# Reviewing a nanobody against a Rhodospirillales LPS-assembly lipoprotein

An isoleucine flanked by polar residues sits on a strand of the Rhodospirillales LPS-assembly lipoprotein, at the site this nanobody covered. Every structure and binding effect described here was computed rather than measured.

Target: MPRTPSTPLASGLHRLAAAWVLGAALALGGCGFQPMYGSHSTSAEAENLLGSVAIGPIGKDRTAQILRNDLIDKISAGRSAQNPRFRLDVQLETIELGGLIQTDSSITRYTVTMRGKISLVDLGSGQMVMNELARATTAYNVPQSEYGAIAAQQDAYRRASGQLADEIRSRIASYLETRPRN

Starting nanobody: EVQLVESGGGLVQPGRSLTLSCAASGFSIEDQVLGWYRQAPGKQRELVAAIEEEATNYADSVKGRFTISRDNAKNSIYLQMNSLRPEDTALYYCAIWVSGRGGLRITDPPDYWGQGTQVTVSS

Predicted complex (target, then binder):
């Protein structure tokens, strides 16, 4: 089996610095303003409806739990979970496409694709109103260190999860903006 | 029944190009992972190229010379082979990995194989 890629030594230091910066940014934001959800291209009605989307279970493995948490953060954010109008179900699949052969038959780079087959169910009517395949792809390099390889792979999966959750949120928001009324 | 039928092989001179085609029937290639393998005389079958939607991977020996592609409307898989070399001589197979099983790596065995088409690169 090829070695799992890992983050270069500078990436490990970068992760610590990024966590520090992220923590500081959250503290500053909390002191200076009230957060607003879905402020991009989403109407106020669509934002309110996003809060009415319940996220179904995705799976028991770590990657599925990370995706579910990302979806809850980006879509539900603790709003209206008690009386949902929609339920989002996601079937998650991860696909790794490596560089196939180098001169020494090793793989030094992987592409990770997370695919989510999404179903959005209108809980009032019981109808499935969205059935689409969303995906996000990231890549990581395989360093020689085994610990670095594991870290790089985990980082790629986390990045792919965040991107996939963003893509799914975008598709749901688009549906909510354009859906037939009634 | 699922069938994969390769075509486009033949005898060509070094430096020339060939396009291999693989027509699938009885199964939709949409949303699946698709690939090409080759087997040279006396060698084990090796993965040459794989594609998932727009993401592609290639064996180092063919990078920059070979391009895998798909046409979902024709339910077909292609391998464009440019700058062919004598060491590209092999029986070429298309293959499909069926998605939807939670996790898939191209090091897993494919679920479906074609019969193969011969490519011979010789002066």
């Amino acid at each position: 089996m090829p070695r799992t890629p890992s983050t270069p030594l500078a990436s490990g230091l970068h992760r610590l610095a990024a966590a520090w910066v992220l923590g500081a940014a959250l503290a500053l934001g909390g002191c200076g303003f009230q957060p607003m959800y879905g402020s991009h291209s989403t109407s106020a009605e669509a934002e309110n409806l996003l809060g009415s989307v319940a996220i179904g279970p995705i799976g028991k493995d770590r990657t599925a739990q990370i995706l579910r948490n990302d979806l809850i953060d980006k879509i539900s954010a603790g709003r209206s979970a008690q009386n949902p109008r929609f339920r989002l179900d996601v079937q998650l699949e991860t696909i790794e496409l490596g560089g196939l052969i180098q001169t020494d038959s090793s793989i030094t780079r992987y592409t990770v694709t997370m695919r989510g087959k999404i179903s959005l169910v209108d809980l009032g009517s019981g109808q499935m109103v969205m059935n689409e395949l969303a995906r996000a792809t990231t890549a990581y390099n395989v360093p020689q260190s085994e610990y670095g390889a594991i870290a790089a792979q985990q980082d790629a999966y986390r990045r792919a999860s965040g991107q996939l959750a963003d893509e799914i949120r975008s598709r749901i928001a688009s549906y909510l903006e354009t859906r037939p009324r009634n | 029944e699922v069938q994969l039928v390769e075509s486009g092989g033949g005898l060509v001179q070094p430096g020339r190009s060939l396009t291999l085609s693989c027509a699938a029937s009885g199964f939709s290639i949409e949303d699946q992972v698709l690939g090409w393998y080759r087997q040279a005389p006396g060698k084990q079958r090796e993965l040459v190229a794989a594609i998932e939607e727009e993401a592609t991977n290639y064996a180092d020996s063919v990078k920059g010379r070979f391009t895998i592609s798909r046409d979902n409307a024709k339910n077909s898989i292609y391998l464009q082979m440019n700058s062919l070399r004598p060491e590209d001589t092999a029986l070429y197979y298309c293959a499909i990995w069926v998605s939807g099983r939670g996790g898939l790596r191209i090091t897993d065995p494919p679920d479906y194989w074609g019969q193969g088409t011969q490519v011979t690169v010789s002066s």

Numbering is sequential along each chain, not by an antibody scheme. Initially, the binder's CDR3 loop paired backbone to backbone with target Thr94 and Glu96, on either side of that isoleucine, Ile95. CDR2 met target Leu97, Arg115 and Arg135. Each trial mutated the current lead, the best design so far, and was compared with it.

## 1. Glu52Gln

Glu52Gln in CDR2 was predicted to destabilize the complex. The glutamate had rested against target Ile95 and Leu97 and formed salt bridges with Arg115 and Arg135. Glutamine, similar in size but neutral, gave no reliable placement, suggesting that the charge mattered.

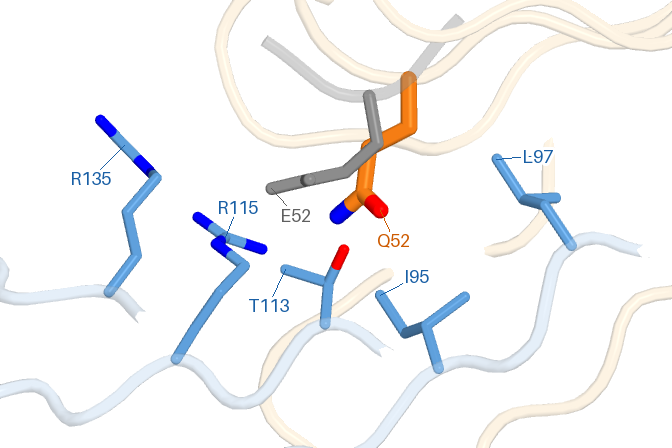
Glu52Gln is shown with the old side chain gray, the new one orange, and target residues, including Arg115 and Arg135, blue. These views use one predicted model apiece and draw its polar contacts as dashes; a bond that most other predictions lack is treated as absent in the text.

## 2. Arg101Lys

Arg101Lys in CDR3 was predicted to be harmless but was not kept. Both long, positive side chains only grazed target Glu93, so there was apparently little to lose.

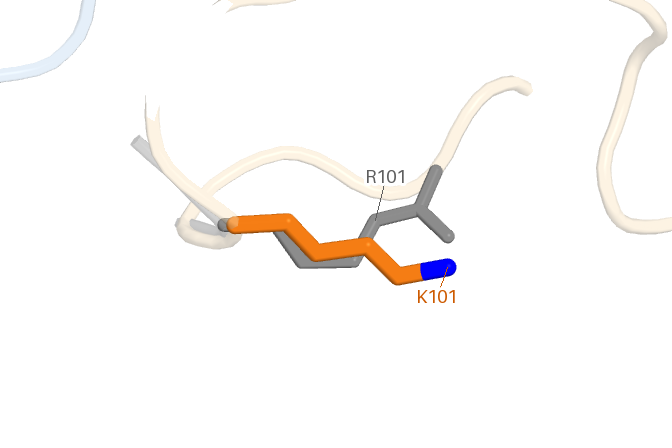
Arg101Lys has no target residue near enough to draw.

## 3. Glu54Leu + Gly100Asp

Glu54Leu + Gly100Asp gave a poorer predicted binder whose position was uncertain. Glu54 in CDR2 had lacked steady contacts, while the Gly100 backbone in CDR3 had hydrogen-bonded to target Glu93. Neither mutation was tested alone, and these contacts did not settle the cause.

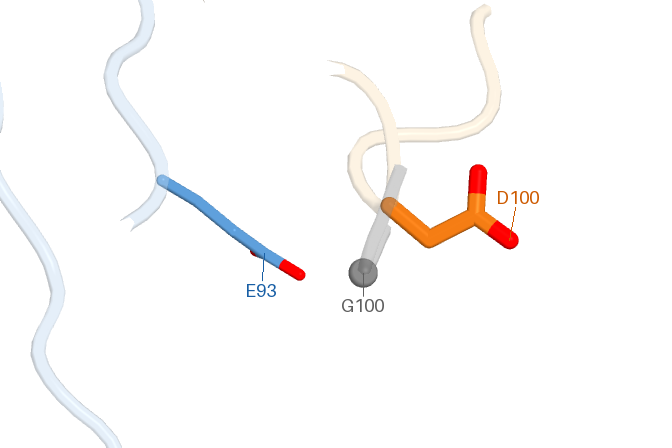
Gly100Asp appears with target Glu93.

## 4. Gly102Ala

Gly102Ala was predicted to be harmful. This CDR3 glycine had shared a backbone hydrogen bond with target Thr94, and the variant could not be placed reliably. The loop may have needed glycine's small size or unusual backbone angles.

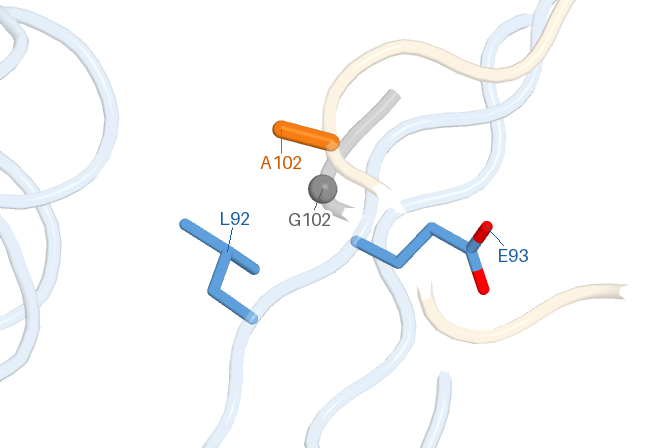
Gly102Ala is laid onto the earlier pose, with target Leu92 and Glu93.

## 5. Leu104Val

Leu104Val in CDR3 left predicted binding about level, so leucine stayed. Valine preserved the backbone hydrogen bonds to target Thr94 and Glu96 and the packing against Ile95, as might be expected of a strand-friendly hydrophobic residue.

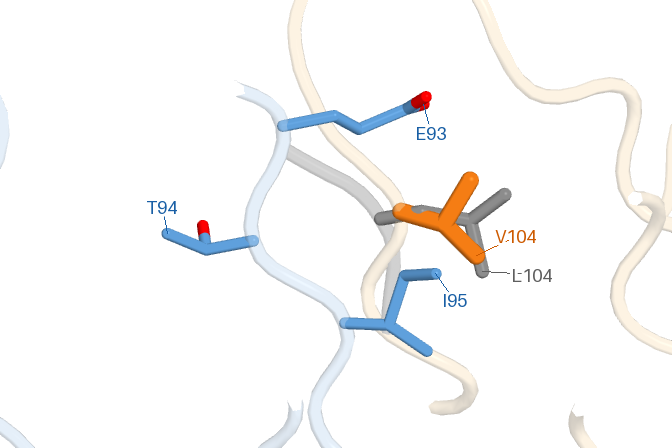
Leu104Val is shown with target Glu93, Thr94 and Ile95.

## 6. Glu53Ala + Gly100Tyr

Glu53Ala + Gly100Tyr was predicted to be neutral and was not adopted. Alanine gave up a CDR2 salt bridge to target Arg135, and tyrosine replaced the backbone hydrogen bond to target Glu93 with packing. Binder Asn57 also lost its hydrogen bond to target Leu97. Either these bonds were dispensable or the new packing compensated.

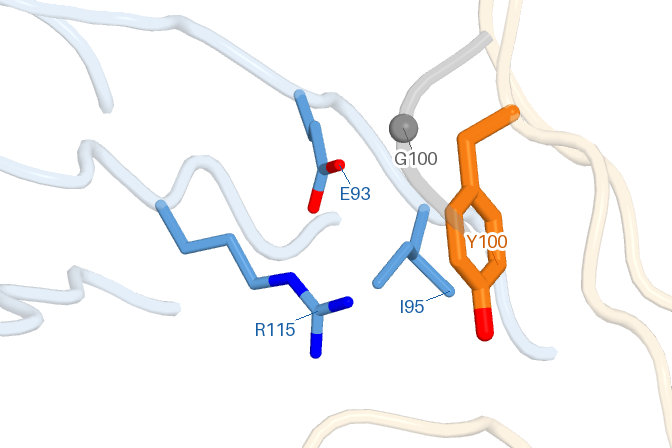
Gly100Tyr appears with target Glu93, Ile95 and Arg115, the old binder laid onto the new pose.

## 7. Glu52Thr + Leu104Gln

Together, Glu52Thr + Leu104Gln were predicted to destabilize the complex, and no dependable arrangement emerged. Threonine removed the charge facing target Arg115 and Arg135, while glutamine put a polar group where leucine had met target Ile95. The lost charge echoed trial 1, though either mutation could have contributed.

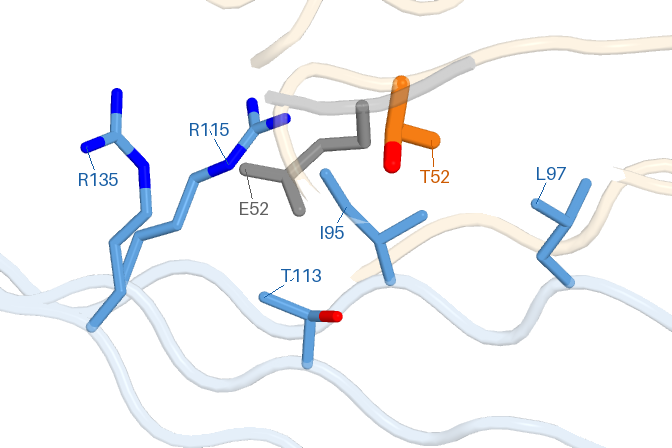
Glu52Thr is shown with target Ile95, Arg115 and Arg135.

## 8. Ser99His

Ser99His in CDR3 made a poorer predicted binder. Serine had lightly touched target Glu93 and Arg115, whereas the variant's contacts could not be established. The bulkier ring may not have fitted there.

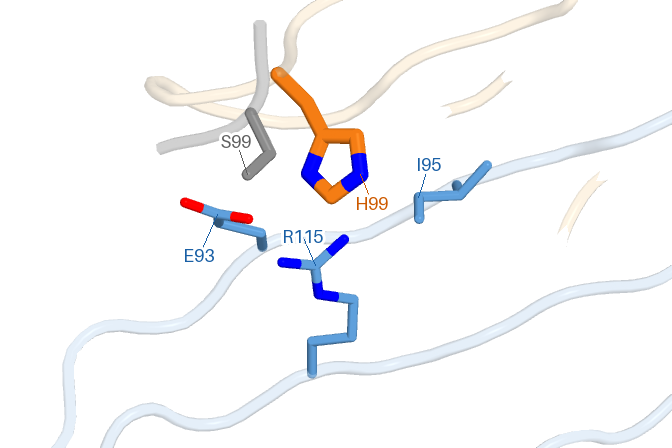
Ser99His appears with target Glu93, Ile95 and Arg115.

## 9. Gly103Ile

Gly103Ile was predicted to be helpful and entered the current lead. Glycine had brushed target Glu93 and Thr94, and isoleucine brushed only Thr94, so contacts did not explain the gain. A β-branched residue may have favored the extended shape in which CDR3 paired with the target.

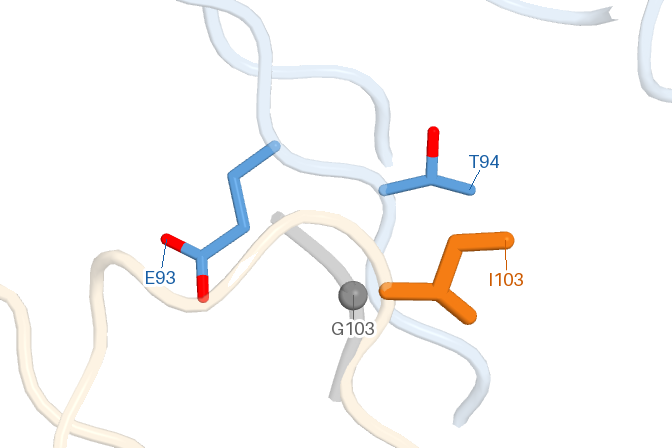
Gly103Ile is shown with target Glu93 and Thr94.

## 10. Ile103Thr

Ile103Thr gave a comparable predicted binder, and isoleucine remained. Threonine kept the faint contact with target Thr94 and added another with Tyr157. Because it is polar but also β-branched, shape plausibly mattered more than hydrophobicity.

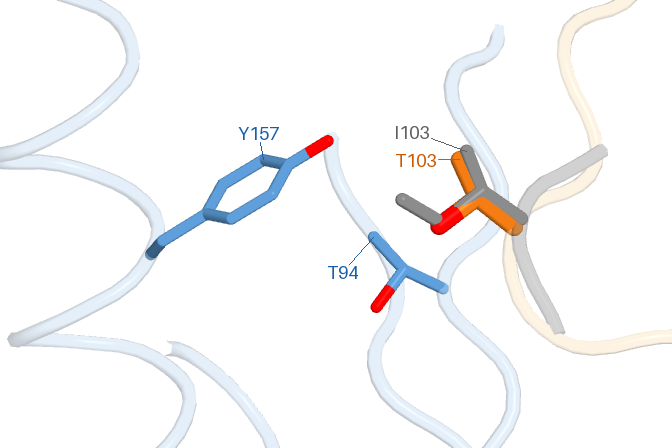
Ile103Thr appears with target Thr94 and Tyr157.

## 11. Ala55Ile + Ser99Val

Ala55Ile + Ser99Val was predicted to stabilize the complex, and both mutations were carried forward. In CDR2, alanine had scarcely reached target Leu97 and Thr111, whereas isoleucine packed against both and Thr137. Valine traded serine's hydrogen bond to target Arg115 for packing against Glu93 and Ile95.

Elsewhere, binder Glu52 gained a hydrogen bond to target Thr113, binder Ile103 settled against target Thr63 and Thr94, and binder Gly100 lost its bond to target Glu93. Burying more nonpolar surface probably helped, but neither mutation could be credited alone.

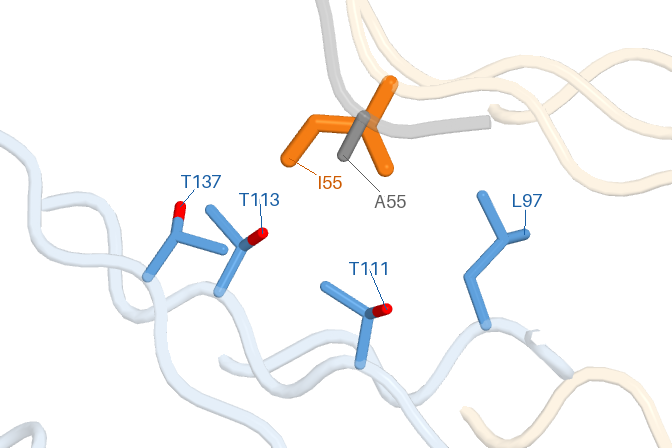
Ala55Ile is shown with target Leu97, Thr111, Thr113 and Thr137.

## 12. Asn57His + Leu104Ile

Asn57His + Leu104Ile was predicted to be harmful. In CDR2, histidine kept asparagine's packing against target Leu97 and Gly98 but lost its hydrogen bond to the Gly98 backbone. Binder Ile104 retained the strand pairing and added contact with target Ile95.

The backbone of binder residues 100 to 102 gained bonds to target Glu93, while binder Glu52, Val99 and Ile103 lost contacts with target Thr113, Ile95 and Thr63, respectively. This broad rearrangement left no single clear cause.

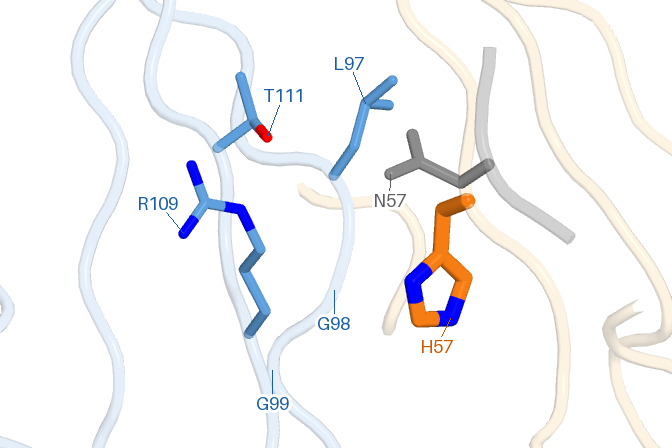
Asn57His appears with target Leu97, Gly98 and Arg109.

## 13. Arg101Pro

Arg101Pro produced a far better predicted binder, which became the current lead. Arginine had made no steady contact, whereas proline lay against target Gln91. Binder Val99 gained packing against target Arg115, as did binder Ile106 against target Leu100.

The gain came despite losing the binder's Glu52 hydrogen bond to target Thr113, its Glu53 salt bridge to target Arg135 and its Ile103 contact with target Thr63. Proline restricts the backbone and may have held CDR3 in a suitable turn.

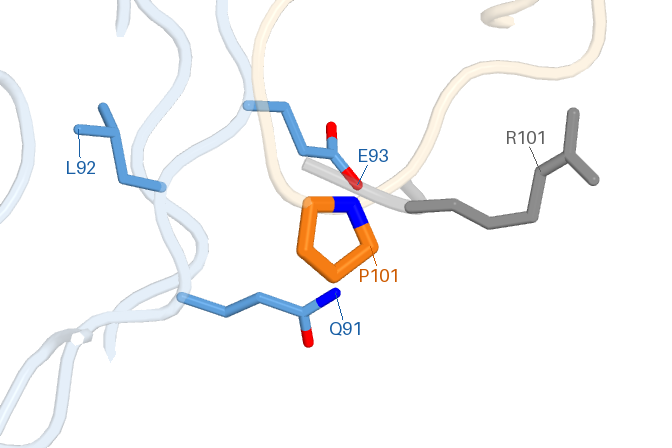
Arg101Pro is shown with target Gln91, Leu92 and Glu93, the old binder laid onto the new pose.

## 14. Leu104Ile

Alone, Leu104Ile was predicted to be harmless, and it was not retained. The backbone bonds to target Thr94 and Glu96 persisted, and binder Asn57 gained a hydrogen bond to the target Leu97 backbone. This pointed toward histidine as the problem in trial 12, although the current lead had since changed.

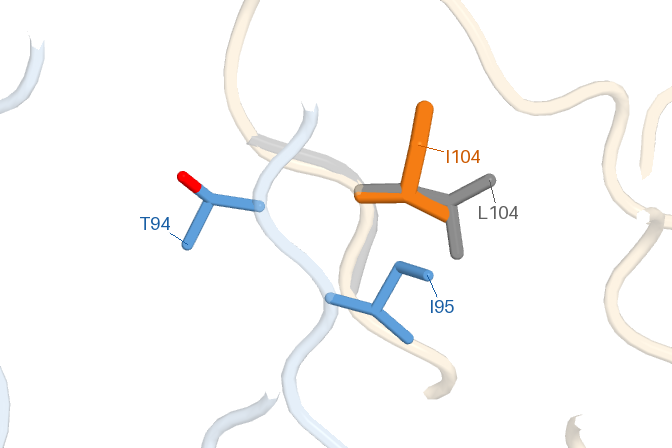
Leu104Ile appears with target Thr94 and Ile95.

## 15. Asn57Asp + Val99Ser

With Asn57Asp + Val99Ser, predicted stability hardly moved, and the current lead stood. Aspartate exchanged packing against target Leu97 for a hydrogen bond to the Gly98 backbone and contact with Leu100. Serine replaced valine's packing against target Glu93, Ile95 and Arg115 with a hydrogen bond to Arg115. Valine thus seemed dispensable, unless aspartate offset its loss.

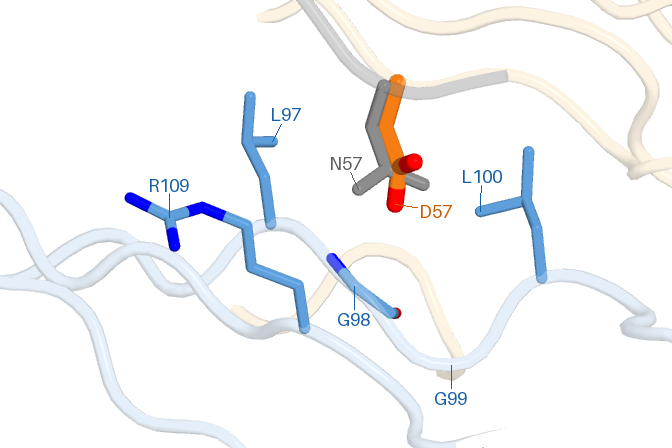
Asn57Asp is shown with target Leu97, Gly98 and Leu100.

## 16. Gly100Ala

Gly100Ala was predicted to be neutral, so glycine stayed. Glycine had skimmed target Leu92 and Glu93, and alanine skimmed only Glu93, while binder Gly102 gained a backbone bond with target Leu92. There appeared to be room for a methyl group.

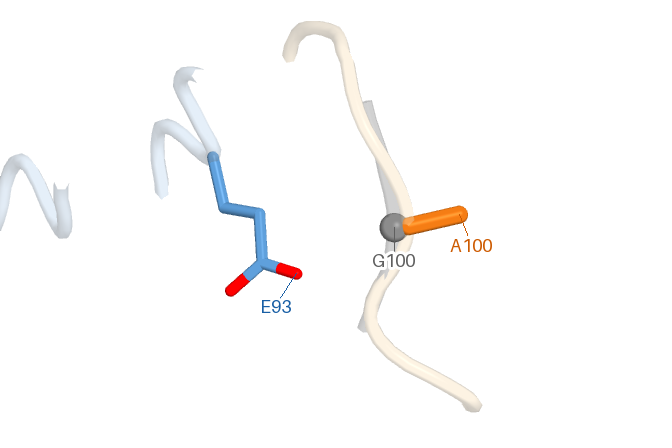
Gly100Ala appears with target Glu93.

## 17. Glu52Asp + Gly100Asp

Glu52Asp + Gly100Asp yielded a similar predicted binder and was not adopted. The shorter Asp52 kept the salt bridge to target Arg115 and contact with Ile95, added Leu97, and lost the bridge to Arg135. Binder Glu53 took up that bridge, perhaps compensating. Binder Asn57 exchanged packing against target Leu97 for hydrogen bonds to the Leu97 and Arg109 backbones.

Binder Asp100 only grazed target Glu93. Its tolerance here suggested that trial 3 reflected Glu54Leu or the earlier loop sequence.

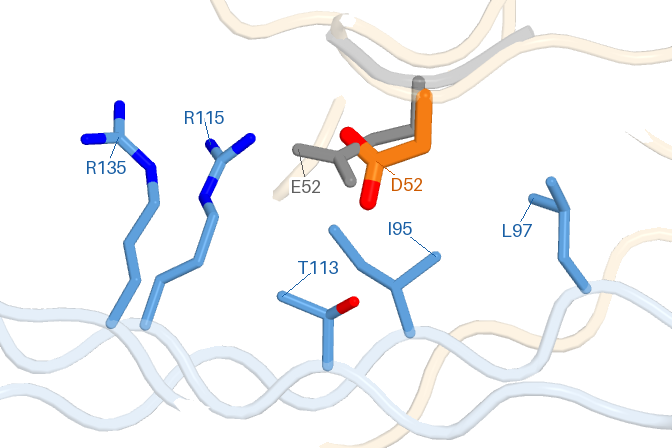
Glu52Asp is shown with target Ile95, Leu97, Arg115 and Arg135.

## The best design and what the target wants

The best design came from trial 13 and carried Ala55Ile + Ser99Val + Arg101Pro + Gly103Ile. It was a far better predicted binder than the start, with a confidently modelled interface.

Final nanobody: EVQLVESGGGLVQPGRSLTLSCAASGFSIEDQVLGWYRQAPGKQRELVAAIEEEITNYADSVKGRFTISRDNAKNSIYLQMNSLRPEDTALYYCAIWVVGPGILRITDPPDYWGQGTQVTVSS

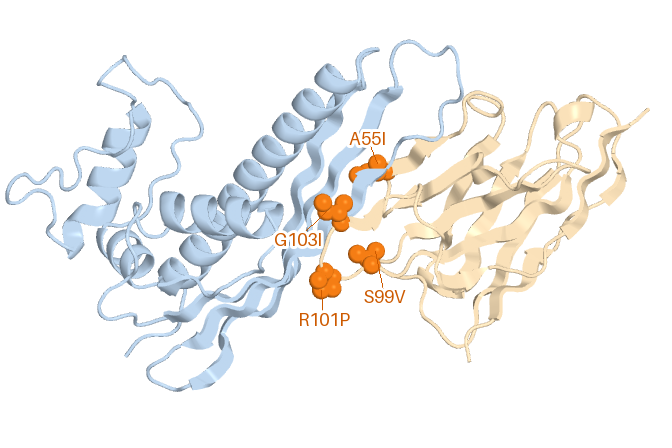
The final complex shows the target pale blue, the binder pale orange and the side chains that differ from the start as orange spheres.

The predictions favored a CDR3 that paired with target Thr94 and Glu96 through the backbone of binder residues 102, 104 and 106. This loop did best with proline at 101, glycine at 102 and a β-branched residue at 103, while leucine, valine or isoleucine served at 104.

In CDR2, they favored an acid at binder position 52, facing target Arg115 and Arg135. Hydrophobic residues at binder positions 55 and 99, covering target Leu97 and Ile95, were favored as a pair, although serine remained plausible at 99. Binder position 100 was comparatively permissive.

The predictions argued against neutralizing binder position 52, enlarging Gly102, or placing histidine at 99 and probably at 57.